# Reading a minibinder's interface with a phage protein

The target is a phage protein with this sequence: MAFRDLIDDIDDVVFETLGDSARIEGREEPVLGMFAAPWLQPKLGKLNTGLREPRFEIRVSDSEGLKRGLLVSVDLPALDGGGDYDLLQLEPSGDGLVALILRLRP

The starting minibinder is: SDEIKRALISLLKLVLKPKAESESDSSLKSELREALRSLLADIAEEIANDEELRKKFLDHFESYTKKAQKIVQSHGSPAERIRLFRDFLVSIAQ

Computed backbone of the complex, before any changes:
């Protein structure tokens, strides 16, 4: 269906414009994604986001060959969650994105 | 149709509305809007020409607009807000 191709095109625009950068073990080029961490949630009153682990959400096309144990280096300032993480697992959504579930390396 | 396109533009404008937090780069927002403009025309055409997509669009658009209004009021980043627009499109594709 051509409509799902248009959703992929929207994702390309969003990731290229707003994406955070990370280097992932085994890749020569940085990968664009959306980083989020529980300790960085905005203080917008009493709302609980439900986020339990840091994650880096990427497009499925960027997820080939990724598996548990790889190093993920998030290219953000340390105060914004930048640093070295272990890839714990992949959580595909079935809609063209994959969440990389992370744990900060000691 | 033009009606579907106008509705999609309205939803996109809602989710991209600035909240005056740390968001100071209005050129980035304008760039994103321009990049999406031609895609919105293509999306509206696909919805108008597919009976299943058109029906799902009509059935769900009002509900998603209300959801987006609530979430935009409580959440901050442009990336998080544009995700709502994407989620709507994904929901009608299913």
């Amino acid at each position: 269906m051509a409509f799902r191709d248009l959703i992929d095109d929207i994702d390309d625009v969003v990731f290229e414009t707003l994406g955070d950068s990370a280097r992932i073990e085994g890749r020569e080029e940085p990968v664009l994604g959306m980083f989020a961490a529980p300790w960085l949630q905005p203080k917008l009153g009493k709302l609980n986001t439900g986020l339990r682990e840091p994650r880096f959400e990427i497009r499925v096309s960027d997820s080939e060959g990724l598996k548990r144990g790889l190093l993920v280096s998030v290219d953000l300032p340390a105060l914004d969650g930048g640093g070295d993480y272990d890839l714990l697992q992949l959580e595909p959504s079935g809609d063209g994105l994959v969440a990389l579930i992370l744990r900060l390396r000691p | 149709s033009d009606e579907i396109k106008r509705a999609l533009i309205s939803l996109l404008k809602l989710v991209l509305k600035p909240k005056a937090e740390s968001e100071s780069d209005s050129s980035l927002k304008s760039e994103l809007r321009e990049a999406l403009r031609s895609l919105l025309a293509d999306i509206a055409e696909e919805i108008a020409n597919d009976e299943e997509l058109r029906k799902k669009f009509l059935d769900h658009f009002e509900s998603y607009t209300k959801k987006a209004q609530k979430i935009v009021q409580s959440h901050g980043s442009p990336a998080e807000r544009i995700r709502l627009f994407r989620d709507f499109l994904v929901s009608i594709a299913q």

All structures and binding effects described here are predicted by computation; none has been measured.

## 1. Position 35

The binder's Ala35, in helix 2, rests against target Val13. What happens with glutamate in its place?

Prediction: The calculation disfavors this variant, so the starting design remains the baseline. No reliable bound arrangement emerges. A charged carboxylate probably suits the nonpolar valine less well than alanine's methyl group does.

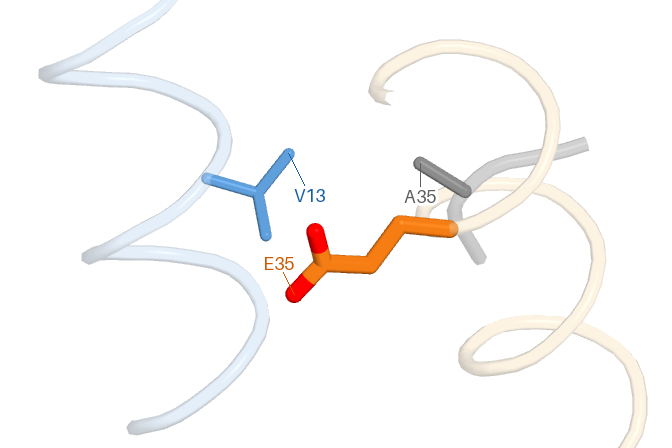
Glutamate in place of Ala35 beside target Val13, with the old side chain gray, the new one orange and target residues blue. Each close-up shows one of several predicted models, with close polar atoms joined by dashes; only those that persist from model to model count as bonds in the text.

## 2. Positions 78 and 94

Binder Pro78, in helix 4, packs against target Leu18, while the terminal Gln94 grazes target Arg4. How does a variant fare with glutamine in place of Pro78 and tyrosine in place of Gln94?

Prediction: The modelled interface deteriorates, and the binder's placement becomes uncertain. A polar amide may be a poor partner for Leu18, though either change could be responsible.

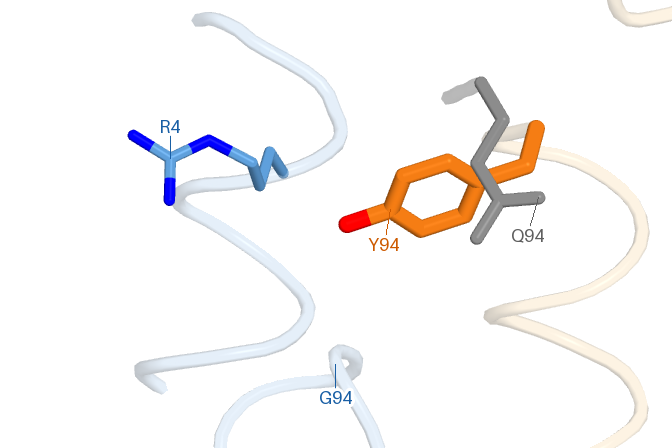
Tyrosine in place of Gln94, with target Arg4 and Gly94.

## 3. Positions 39, 78 and 93

Binder Leu39, in helix 2, meets target Asp9 and Ile10. In helix 4, Pro78 meets target Leu18 and Ala93 meets target Phe3. What if they become alanine, isoleucine and phenylalanine, respectively?

Prediction: This combination is disfavored and cannot be placed with confidence. Alanine could leave a gap over Ile10, or phenylalanine could crowd Phe3; the effects cannot be separated.

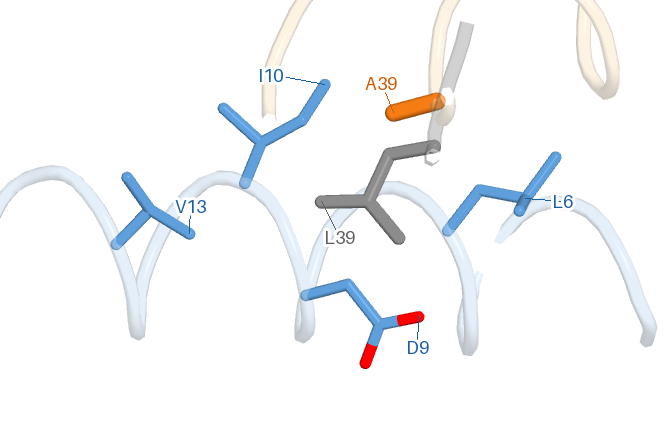
Alanine in place of Leu39, with target Leu6, Asp9, Ile10 and Val13.

## 4. Positions 39 and 90

Binder Leu39 covers target Asp9 and Ile10, and Val90, in helix 4, touches target Ile7 and Asp95. What follows from phenylalanine in place of Leu39 and aspartate in place of Val90?

Prediction: The interface deteriorates in the model, with no dependable pose. The new aspartate may repel Asp95, and the rigid ring may fit badly over Ile10.

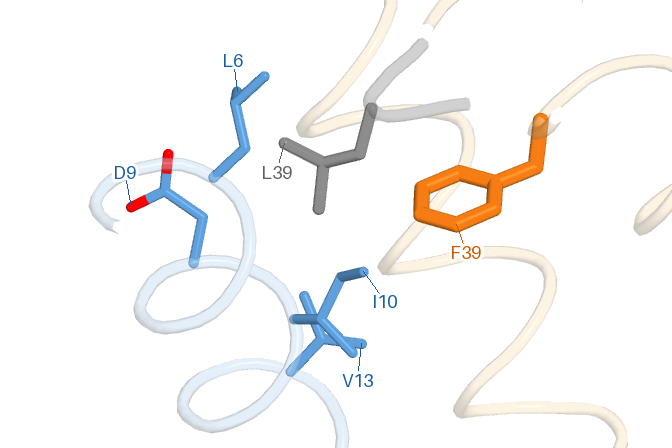
Phenylalanine in place of Leu39, overlaid on the baseline's pose near target Leu6, Asp9, Ile10 and Val13.

## 5. Position 31

Binder Glu31, in helix 2, has no lasting contact with the target. What does lysine in its place do?

Prediction: The calculation favors it, and this variant becomes the baseline. Lys31 makes no lasting contact either, so contacts do not explain the gain. A more positive binder might complement the acidic target, but that is conjecture.

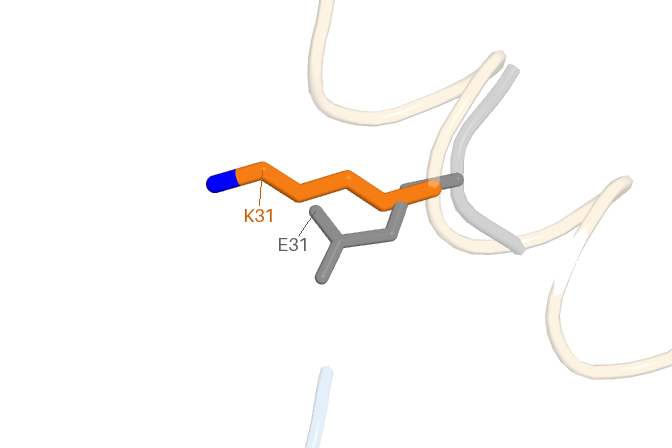
Lysine in place of Glu31, with no target residue near enough to show.

## 6. Position 84

Binder Leu84 lies in helix 4 and makes no persistent target contact. How does histidine in its place fare?

Prediction: It is disfavored, leaving the bound arrangement in doubt. No lost contact accounts for this; the leucine may help support the binder's own helix.

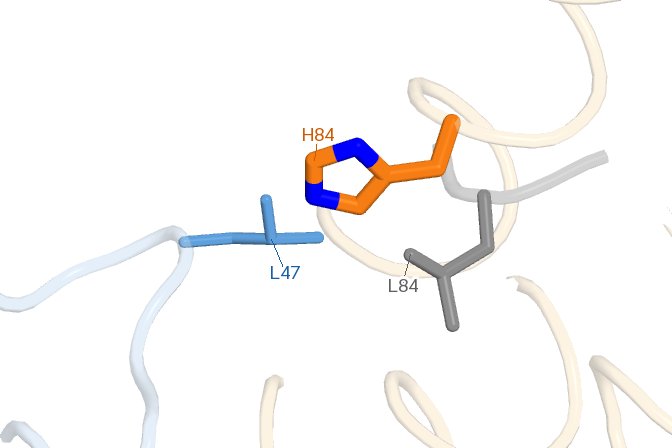
Histidine in place of Leu84, near target Leu47.

## 7. Position 36

From helix 2, binder Leu36 packs against target Ile10 and Val13. What is the effect of tryptophan in its place?

Prediction: The modelled interface deteriorates sharply, and no trustworthy pose is found. Both side chains are hydrophobic, so size is the likely problem: the double ring may hold the helices apart.

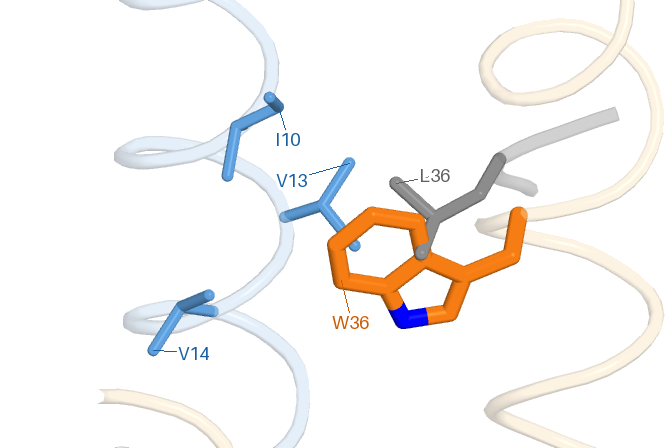
Tryptophan in place of Leu36, with target Ile10, Val13 and Val14.

## 8. Position 86

Binder Arg86, in helix 4, forms salt bridges with target Asp11 and Asp95, hydrogen-bonds to the Asp95 backbone, and packs against Asp11 and Leu97. What happens with tyrosine in its place?

Prediction: This variant is strongly disfavored, and its position on the target is unresolved. Tyrosine can pack and donate a hydrogen bond, but it lacks the positive charge that presumably ties the two aspartates to the binder.

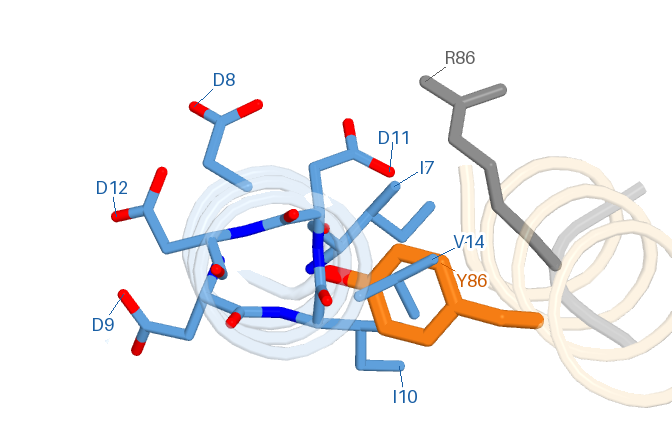
Tyrosine in place of Arg86, overlaid on the baseline's pose beside target residues including Ile7, Asp11 and Val14.

## 9. Position 28

Binder Leu28, early in helix 2, lies against target Thr17 and Leu18. What comes of histidine in its place?

Prediction: The calculation disfavors histidine and settles on no clear pose. Its flat, polar ring may cover these residues less well than an aliphatic chain.

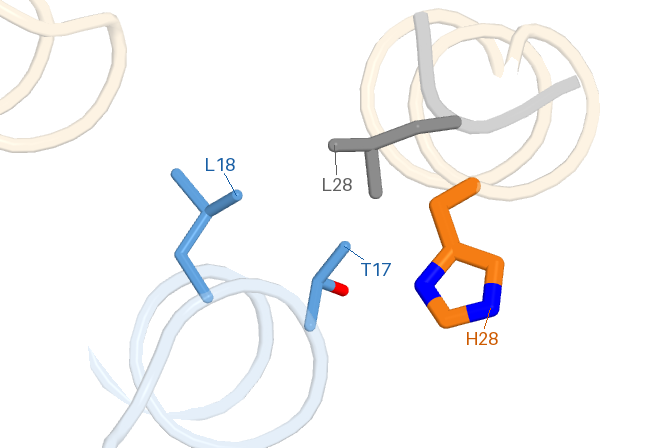
Histidine in place of Leu28, with target Thr17 and Leu18.

## 10. Positions 28, 83 and 93

Binder Leu28 touches target Thr17 and Leu18, and Arg83, in helix 4, forms a salt bridge with target Glu57. Ala93 contacts target Phe3 and makes a backbone hydrogen bond with target Arg4. What if these binder residues become threonine, valine and glutamine, in that order?

Prediction: The modelled interface deteriorates and the placement is unreliable. Valine cannot keep the salt bridge, threonine has less reach, and glutamine brings polarity to Phe3. Any of these could contribute.

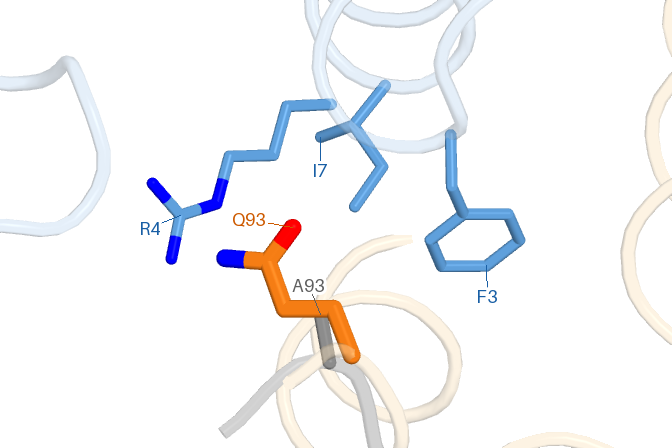
Glutamine in place of Ala93, with target Phe3, Arg4 and Ile7.

## 11. Positions 53, 75 and 78

Binder Leu53, in helix 3, packs against target Phe3. His75, in a loop, has no regular target contact, and Pro78 only brushes target Leu18 in this baseline. How do tyrosine in place of Leu53, glycine in place of His75 and leucine in place of Pro78 fare together?

Prediction: The modelled interface improves, and all three changes join the baseline. Tyr53 keeps the Phe3 contact, Gly75 makes no regular contact, and Leu78 packs against Leu18. Meanwhile, binder Ala79 loses Leu18 and binder Leu89 loses Phe3. Aromatic pairing and fuller coverage of Leu18 are both plausible benefits, but neither is isolated.

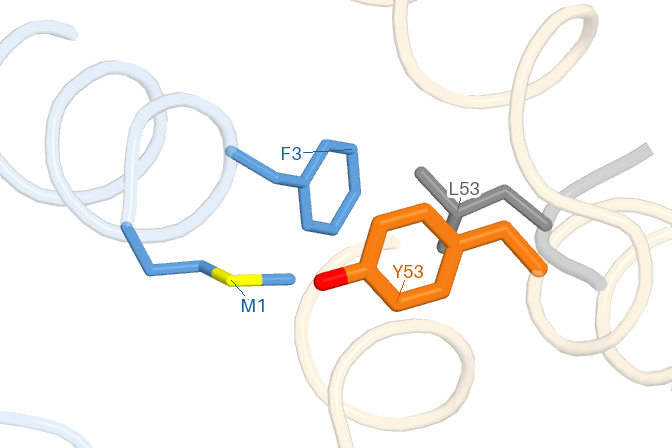
Tyrosine in place of Leu53, with target Met1 and Phe3.

## 12. Position 43

Binder Ile43, in helix 2, nestles among target Phe3, Leu6 and Ile10. What does asparagine in its place do?

Prediction: The calculation disfavors it by a wide margin and yields no credible pose. An amide buried among these nonpolar groups would probably give up its hydrogen bonds to water without finding replacements.

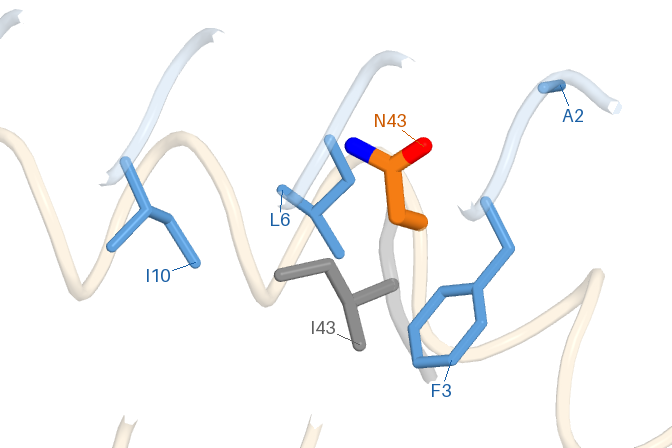
Asparagine in place of Ile43, with target Ala2, Phe3, Leu6 and Ile10.

## 13. Positions 39, 78 and 94

Binder Leu39 contacts target Asp9 and Ile10, Leu78 contacts target Leu18, and Gln94 skims target Arg4. What results when they become serine, methionine and alanine, respectively?

Prediction: A large deterioration follows in the model, and the pose is uncertain. Small, polar serine over Ile10 is a reasonable suspect, although the other changes may share the cost.

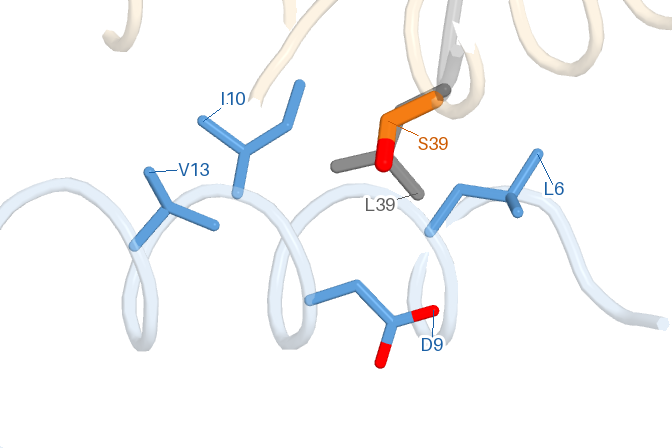
Serine in place of Leu39, with target Leu6, Asp9, Ile10 and Val13.

## 14. Position 39

Binder Leu39 still sits against target Asp9 and Ile10. What happens with isoleucine in its place?

Prediction: Isoleucine is favored and enters the baseline. It keeps both contacts and also reaches target Leu6. Since the two side chains are isomers, the gain likely comes from shape. A preference for a medium aliphatic residue also fits the disfavored variants carrying alanine, phenylalanine or serine here, though each had other changes.

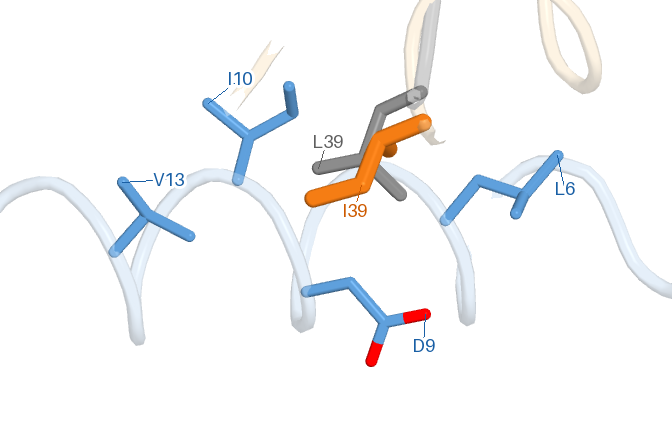
Isoleucine in place of Leu39, with target Leu6, Asp9, Ile10 and Val13.

## 15. Positions 32, 75 and 76

Binder Leu32, in helix 2, packs against target Thr17 and Leu18. In the loop, Gly75 grazes target Lys43 and Gly76 has no stable contact. What about alanine in place of Leu32, leucine in place of Gly75 and glutamine in place of Gly76?

Prediction: The set is disfavored. Ala32 only skims target Val13, Thr17 and Leu18, Leu75 meets target Leu47, and Gln76 finds no stable partner. Binder Ala79 gains target Met34, but binder Ile82 loses Leu18 and binder Leu89 loses target Ile10. The new peripheral contacts may not repay looser packing on the target helix, and replacing flexible glycines could also strain the loop.

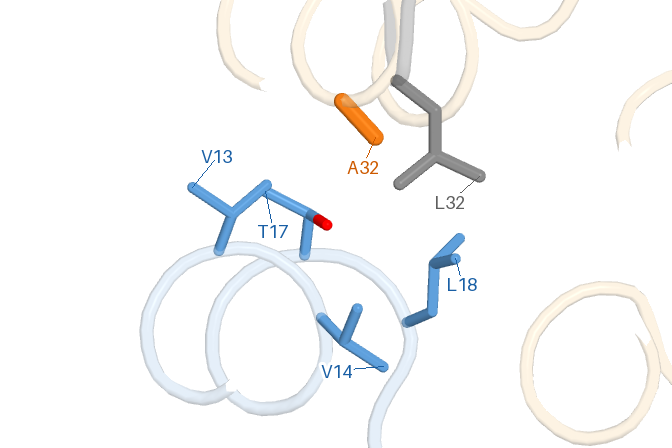
Alanine in place of Leu32, with target Val13, Val14, Thr17 and Leu18.

## 16. Position 32

In the baseline, binder Leu32 covers target Thr17 and Leu18. How does methionine in its place compare?

Prediction: The modelled interface deteriorates. Met32 touches the same residues, so the contacts offer no explanation. Branched leucine may fill the space more snugly than a flexible, unbranched chain.

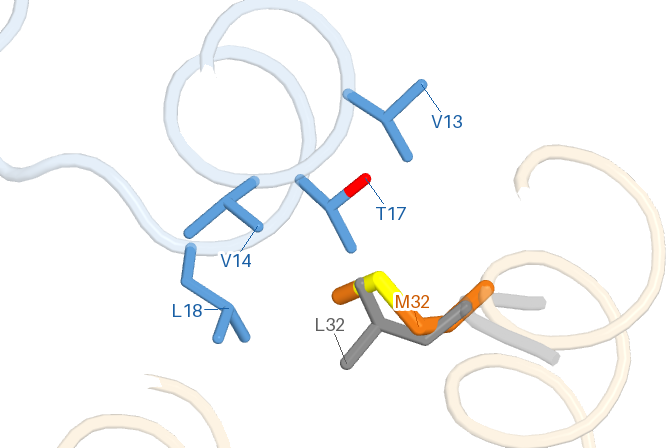
Methionine in place of Leu32, with target Val13, Val14, Thr17 and Leu18.

## 17. Positions 28 and 93

Binder Leu28 now touches target Thr17 and Leu18 only lightly, while Ala93 rests on target Phe3. What follows from lysine in place of Leu28 and leucine in place of Ala93?

Prediction: The calculation favors the pair, which is carried into the baseline. Lys28 packs against Thr17 and Leu18, and Leu93 against Phe3 and target Arg4. Binder Leu32 gains target Val14, while binder Glu46 loses Phe3 and binder Val90 loses target Ile7. Lysine's long hydrocarbon stem may offer coverage that histidine and threonine cannot, and leucine may fill space without phenylalanine's bulk or glutamine's polarity. Neither change can be credited alone.

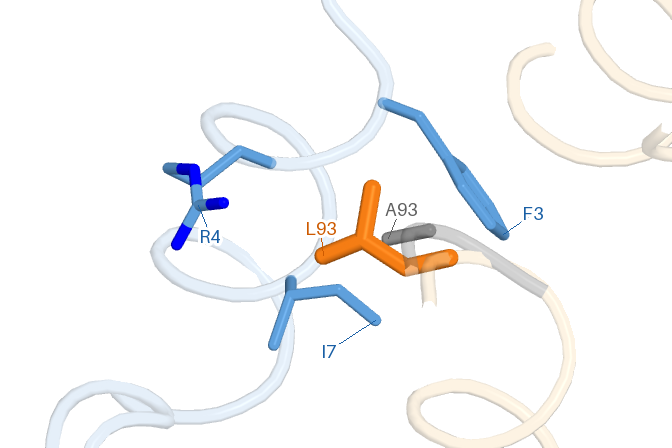
Leucine in place of Ala93, with target Phe3, Arg4 and Ile7.

## 18. Position 45

Binder Glu45, in helix 2, has no sustained target contact. What is the effect of proline in its place?

Prediction: Proline is disfavored, and the baseline stands. It makes no sustained contact either, but binder Leu32 loses target Val14. Lacking a backbone amide hydrogen, proline may bend the helix and disturb packing farther along.

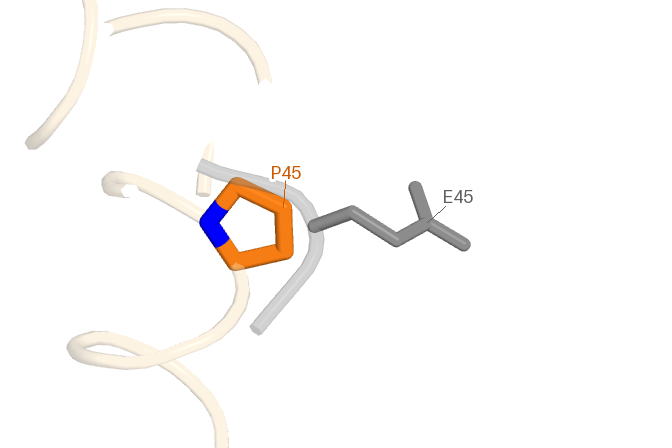
Proline in place of Glu45, with no target residue near enough to show.

## What this target wants

The best design is variant 17, which the calculation favors by a wide margin over the start and places on the target with confidence. It carries Lys28, Lys31, Ile39, Tyr53, Gly75, Leu78 and Leu93.

Its sequence is: SDEIKRALISLLKLVLKPKAESESDSSKKSKLREALRSILADIAEEIANDEEYRKKFLDHFESYTKKAQKIVQSGGSLAERIRLFRDFLVSILQ

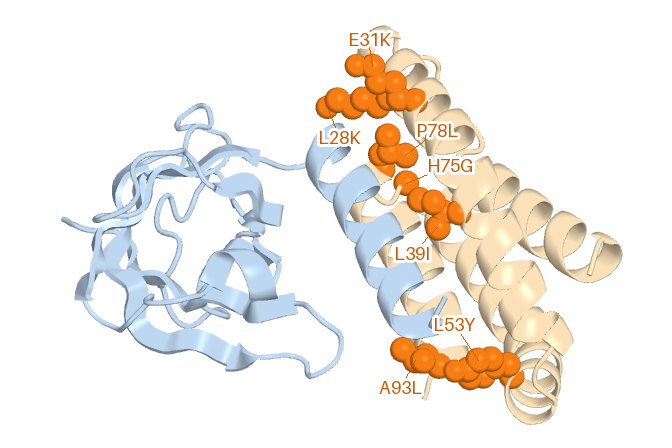
The final complex, with the target pale blue, the binder pale orange and side chains that differ from the start as orange spheres.

The predictions favor close nonpolar packing along the target helix from Phe3 to Leu18. Binder helix 2 supplies small Ala35 and branched, medium-sized Leu32, Leu36, Ile39 and Ile43. Binder Ile47, Tyr53, Ile92 and Leu93 join Ile43 around target Phe3, while Lys28, Leu78 and Ile82 help cover target Leu18. Support for Lys28, Tyr53, Leu78 and Leu93 comes only from combined changes.

Beside this strip, the predictions favor positive charge facing the target's acids, above all binder Arg86 at Asp11 and Asp95. Binder Arg83 pairs with target Glu57, though it is never changed alone. Lysine is also favored at binder position 31, without direct contact.

The calculation disfavors glutamate at binder position 35, asparagine at 43, tryptophan at 36, methionine at 32, histidine at 28 or 84, and proline at 45. More tentatively, it argues against shrinking positions 32 and 39 or placing an acid beside target Asp95.